The target is a small secreted protein from Pseudonocardia, or possibly one domain of it. The site is a largely hydrophobic stretch of helices and loops, with charged residues at one end.

Target: MRTRNSICTFAVLAALAAGCGDAAASEDTVAWTNGVCGALSGFTRAASTGPQVDSANPAASVEGVRSYLGSTSEEVQRSLSALDAVGPSPVEGGDQYVARLEEALQSIRSGFESARAQLATVDTSNPAALATAFPTAVAPLQELQGLPDPTEGLRENDELRTAAEQAPACRDLRSTGTPTG

Starting binder, a 70-residue miniprotein: DRDRDRDRRRREYKKRLKKMRKKAKDLQKKLVKLMNSPHSDPEEIVKKALELLLDVIEVNPEQISLMNAI

Predicted structure:
């Protein structure tokens, strides 16, 4: 069955070919899903890069951490704008999924900006100030560990799963998720 | 096939997140003990706090990267 695509290619069966797949995703669902995954690409790349730090020189690491928090926050904002542009979902529950994803992204941006602000006021020539600033910056980031899993409502949506396997931007996200160091 | 691979990736992401959160929680406890110690070395506090900050930073992008596991 799965190795026989000739049924789907017969001209007389063109309408039947549209209905001959397994749990197939419509082209609208694939396109929408591709837009959602594409909206995350810049954020995922920035986050996977990580901050440029020197653990032997924490004073020099402040700028690397601040720069990472700022640039990743900017990518989150671009992701939010792109998600607004994908439009209504063609699948049941898709709009709720996007809303959860946006909520998580907004929380991450808020926490990253708060942590960046805490590091903006530190006197890096003062070791005691550094010893206070880094733990203080961790607090807003630590609060983000309670964020709900944005995919929680999607585990039973077979059409969306199929669309994510087909969408090029979703494949690209899966590749970016591989740790590089 | 595809469904088994996707479910495996999801389980692996969730396990990784759980380990990362536990690591961050354990580091936070150690940092708090160090900061409350009357003779703690400020350099050690800063290094531990930077380590914790880096770990916590990594958890949040991984939560969003669960899109890979749709």
């Amino acid at each position: 069955m799965r190795t026989r695509n000739s049924i789907c290619t017969f001209a007389v069966l063109a309408a039947l070919a549209a209905g001959c797949g397994d749990a197939a995703a419509s082209e609208d669902t694939v396109a929408w899903t591709n837009g959602v995954c594409g909206a995350l690409s810049g954020f995922t790349r920035a986050a996977s890069t990580g901050p440029q730090v020197d653990s032997a020189n924490p004073a020099a690491s402040v700028e690397g951490v601040r720069s990472y928090l700022g640039s990743t926050s900017e990518e989150v904002q671009r992701s939010l704008s792109a998600l607004d542009a994908v439009g209504p979902s063609p699948v049941e529950g898709g709009d709720q999924y996007v809303a959860r994803l946006e909520e998580a992204l907004q929380s991450i941006r808020s926490g990253f900006e708060s942590a960046r602000a805490q590091l903006a006021t530190v006197d890096t020539s003062n070791p005691a100030a550094l010893a206070t600033a880094f733990p203080t910056a961790v607090a807003p980031l630590q609060e983000l560990q309670g964020l709900p899993d944005p995919t929680e409502g999607l585990r039973e949506n077979d059409e969306l799963r199929t669309a994510a396997e087909q969408a090029p931007a979703c494949r690209d996200l899966r590749s970016t998720g591989t740790p590089t160091g | 096939d595809r469904d088994r691979d996707r479910d495996r990736r999801r389980r692996e992401y969730k396990k990784r997140l759980k380990k990362m959160r536990k690591k961050a929680k354990d580091l936070q406890k150690k940092l708090v003990k160090l900061m409350n110690s009357p003779h703690s070395d400020p350099e050690e506090i800063v290094k531990k706090a930077l380590e914790l900050l880096l770990d916590v930073i990594e958890v949040n992008p991984e939560q969003i990267s669960l899109m890979n596991a749709i």

The binder's second helix covered most of the site, with its highly charged first helix alongside. All structures and effects on binding were computed, not measured.

The first mutant combined L52→M and V56→F. Binder L52 had rested on target V138, and V56 on target L141 and Q142. Modeling suggested that the binder lost affinity. No reliable pose emerged, perhaps because the longer side chains crowded this patch.

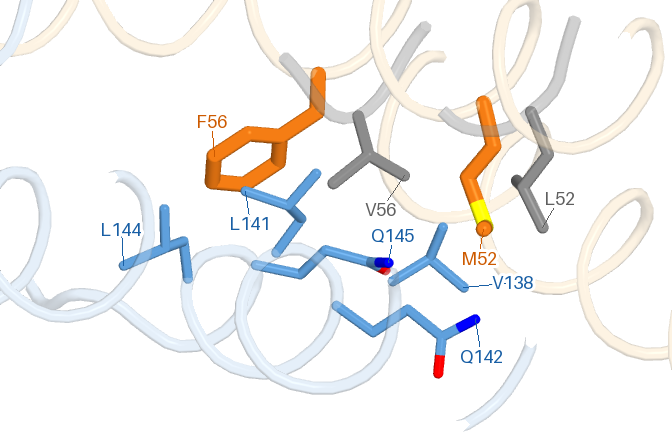
V56→F and L52→M near target V138, L141 and Q142, with old side chains gray, new ones orange and target residues blue. Only one of the repeated predictions is pictured each time, with dashes for its possible hydrogen bonds; the text counts only contacts that most of the models share.

Next came R6→L and L52→Q, replacing an arginine beside target R161 and the leucine on target V138. This was predicted to be a worse binder, and its placement was uncertain. Putting a polar amide against valine may have cost more than removing a charge clash gained.

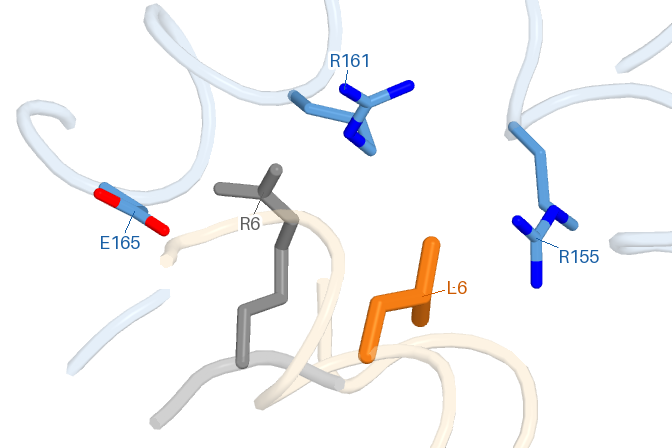
R6→L near target R155, R161 and E165.

V59→A and Q63→E changed a valine lying against target Q145 and a glutamine grazing target L144, Q145 and L147. The computed effect was strongly unfavorable, with no dependable pose. Lost packing or a poorly accommodated negative charge could have been responsible.

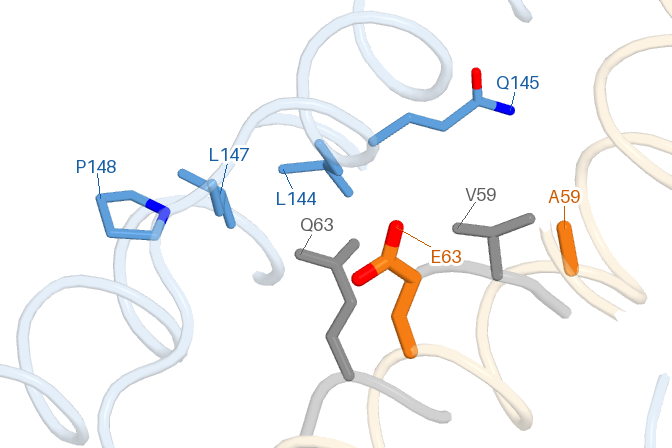
Q63→E and V59→A near target L144, Q145 and L147.

In the mutant with R2→H and L66→M, the old arginine had no consistent partner and the leucine only brushed target D149 and T151. Predicted affinity was about the same, so neither change was kept. The histidine skimmed target E165 and the methionine leaned on D149, apparently peripheral contacts.

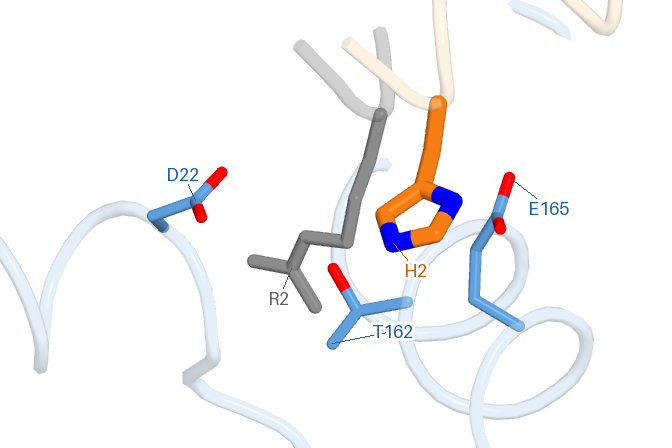
R2→H near target D22 and E165.

R6→D and M35→L altered the neighbors of target R161 and P135, respectively. The modeled binder lost affinity and could not be placed with confidence. Aspartate might have complemented R161, but any such benefit was not enough in this pairing.

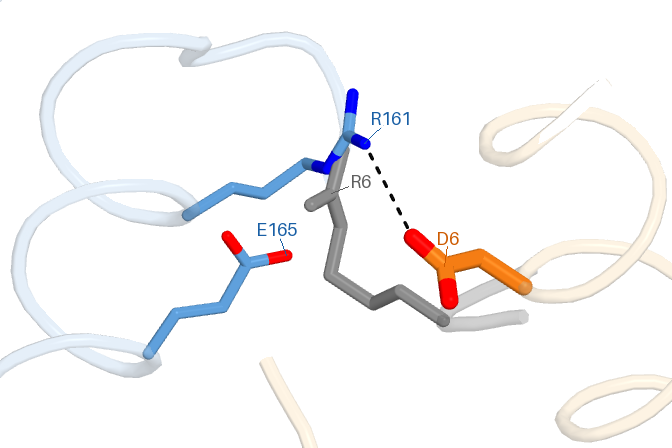
R6→D near target R161 and E165.

I45→M and M67→N replaced an isoleucine on target A131 and a methionine lightly touching target Y97, L101 and T151. The prediction was a weaker binder, without a trustworthy pose. A short, polar asparagine plausibly suited those mostly hydrophobic neighbors poorly, though either change could have mattered.

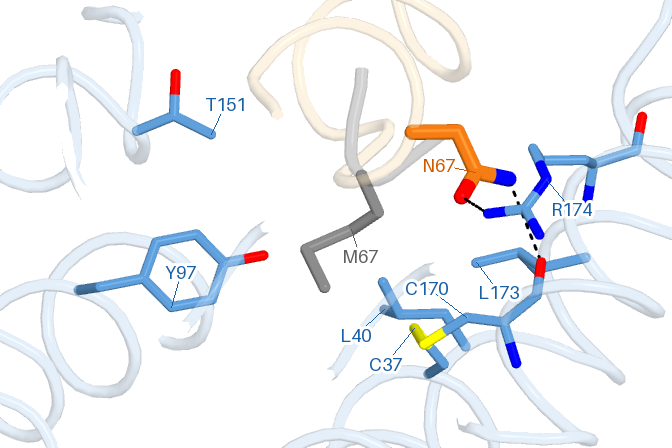
M67→N near target L40, Y97 and T151.

V46→A came with N68→R. The valine had sat against target P58, L130, A131 and F134, and the asparagine against target L173. The computed effect was strongly favorable, and this became the best design so far, carrying both changes forward. Alanine still touched P58 and L130, while arginine lay along target L173 and R174 and hydrogen-bonded to the L173 backbone. Binder L50 also reached target S55 and S61. The smaller residue may have let the helix settle while the longer one anchored its far end.

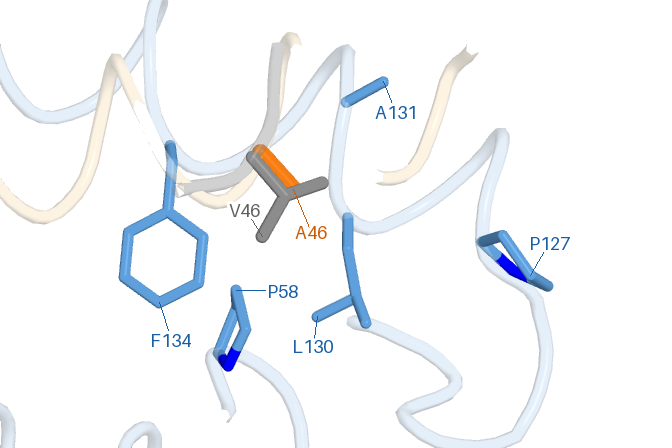
V46→A near target P58, L130, A131 and F134.

R16→L and A24→S involved residues that just grazed target P179 and Q145, respectively. Predicted affinity was essentially maintained, and the changes were dropped. Leucine made firmer contact with P179 and serine remained marginal, suggesting that little depended on either spot.

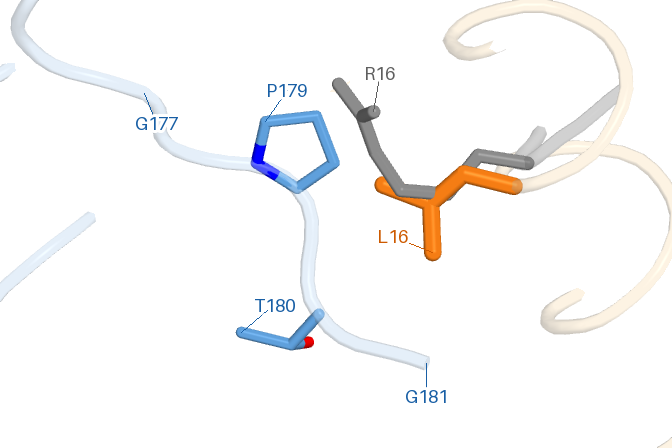
R16→L near target P179 and T180.

L52→H and I64→R replaced the leucine on target V138 and an isoleucine nestled among target L40, F43, L101 and I108. Modeling suggested a loss of affinity. The binder shifted, the histidine hardly reached V138, and the arginine found no stable partner. That hydrophobic pocket probably could not accommodate a charge.

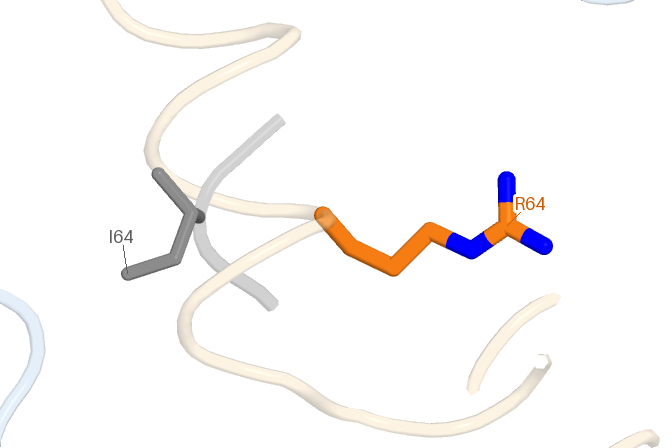
I64→R, with the old binder overlaid on the new pose and no target residue close enough to draw.

E43→V and L53→G removed a glutamate touching target P127 and a leucine seated among target V65, V138 and L141. This was predicted to be a much worse binder, and no convincing pose was found. Glycine likely left a cavity and loosened the helix.

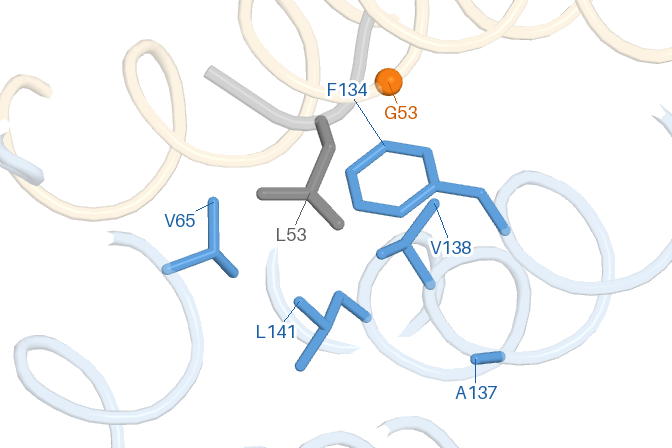
L53→G near target V65, V138 and L141.

I45→E and L52→F changed the residues resting on target A131 and V138. The computed effect was strongly unfavorable. Glutamate nearly lost touch with A131, and although phenylalanine stayed on V138, the binder moved. A charge beside alanine or the ring's bulk may have disturbed the fit.

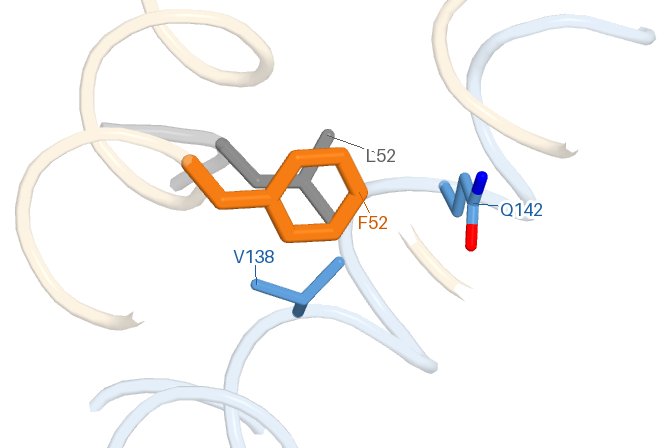
L52→F near target V138 and Q142.

R16→T and P42→V replaced an arginine brushing target P179 and a proline against target P127. Predicted affinity worsened sharply. Threonine stayed peripheral and valine added contact with target A128, but binder Q28, M35 and L53 lost their contacts with target Q142, P135 and V65, respectively. Proline may have helped position the start of the second helix.

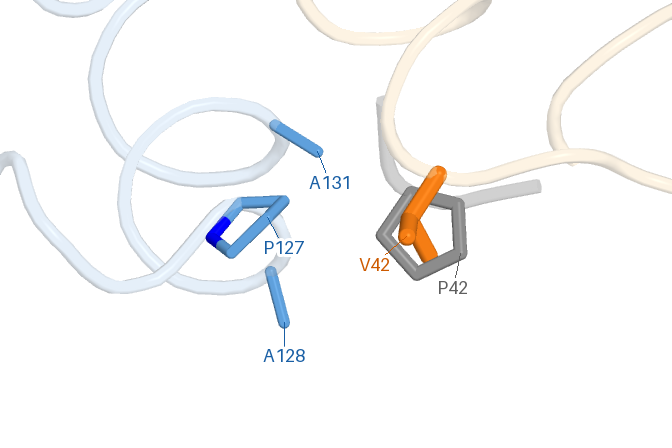
P42→V near target P127, A128 and A131.

A49→V and L52→T changed an alanine tucked against target F134 and P135, and again the leucine on V138. The modeled binder lost much of its affinity and had no reliable pose. Both new residues branch close to the backbone, which helices disfavor, and valine may have been too big.

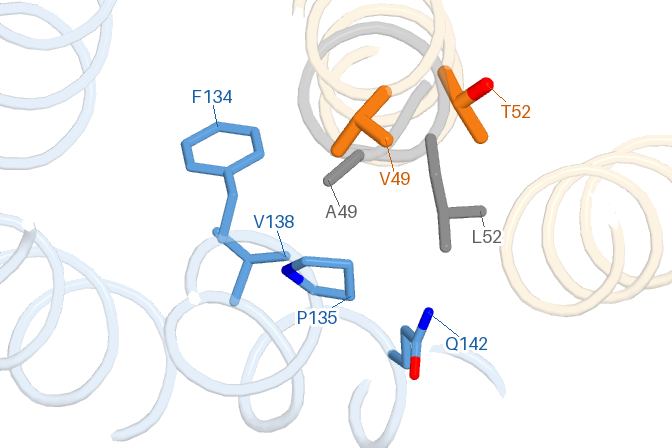
A49→V and L52→T near target F134, P135 and V138.

D3→R and N60→I replaced an aspartate without a regular partner and an asparagine against target I108 and L144. This was predicted to be a better binder and became the best design so far. Arginine formed a salt bridge with target D158, and isoleucine kept the asparagine's neighbors, presumably matching their hydrophobic character better. Binder Q63 also gained a hydrogen bond to the target's L144 backbone. Either change could have driven the gain.

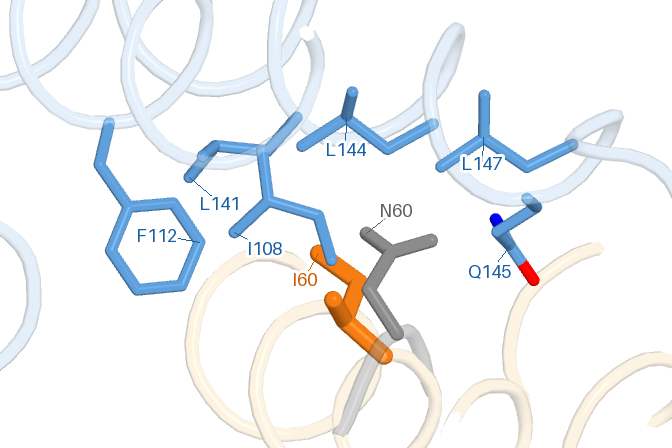
N60→I near target I108, F112 and L144.

R2→E was paired with A69→N. The arginine by then formed salt bridges with target D22 and E165, while the alanine had no lasting contact. The computed effect was favorable, and both changes were kept. Glutamate sat beside the like-charged E165 and asparagine only grazed target T151, so these contacts did not explain the improvement.

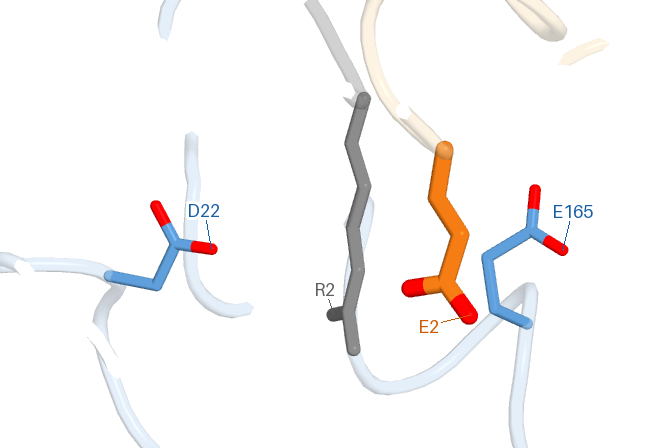
R2→E near target D22 and E165.

That mutant was the best overall, predicted to bind far better than the start and with a confidently modeled interface. It carried R2→E, D3→R, V46→A, N60→I, N68→R and A69→N.

Final binder: DERRDRDRRRREYKKRLKKMRKKAKDLQKKLVKLMNSPHSDPEEIAKKALELLLDVIEVIPEQISLMRNI

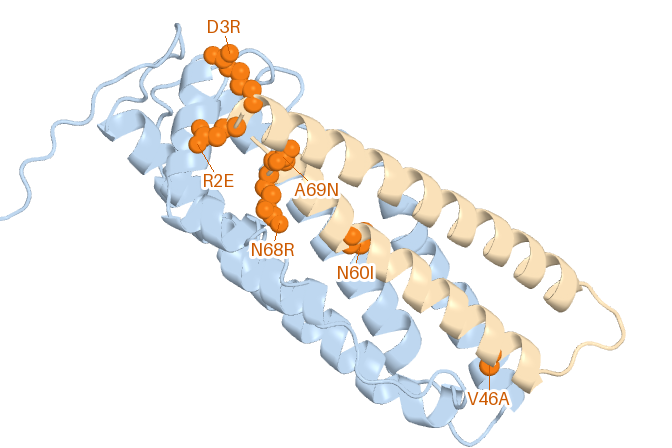
The final complex, with the target pale blue, the binder pale orange and side chains that differ from the start as orange spheres.

Since the changes came in pairs, individual preferences remain inferences. Above all, the predictions favored a hydrophobic face on the binder's second helix: L50 on target F134, L53 among V65, V138 and L141, I57 on Y68, and isoleucines at 60 and 64 around target I108. They favored alanine at binder positions 46 and 49, proline at 42, and leucine at 52, where every replacement appeared in a mutant predicted to be weaker.

Around that core, the favored design used binder Q63 and R68 to hydrogen-bond to the target backbone, and R3 to pair with target D158. The predictions argued against glycine at binder position 53, extra bulk at 49 or 56, trimming V59 or M67, and charges at 45, 63 or 64.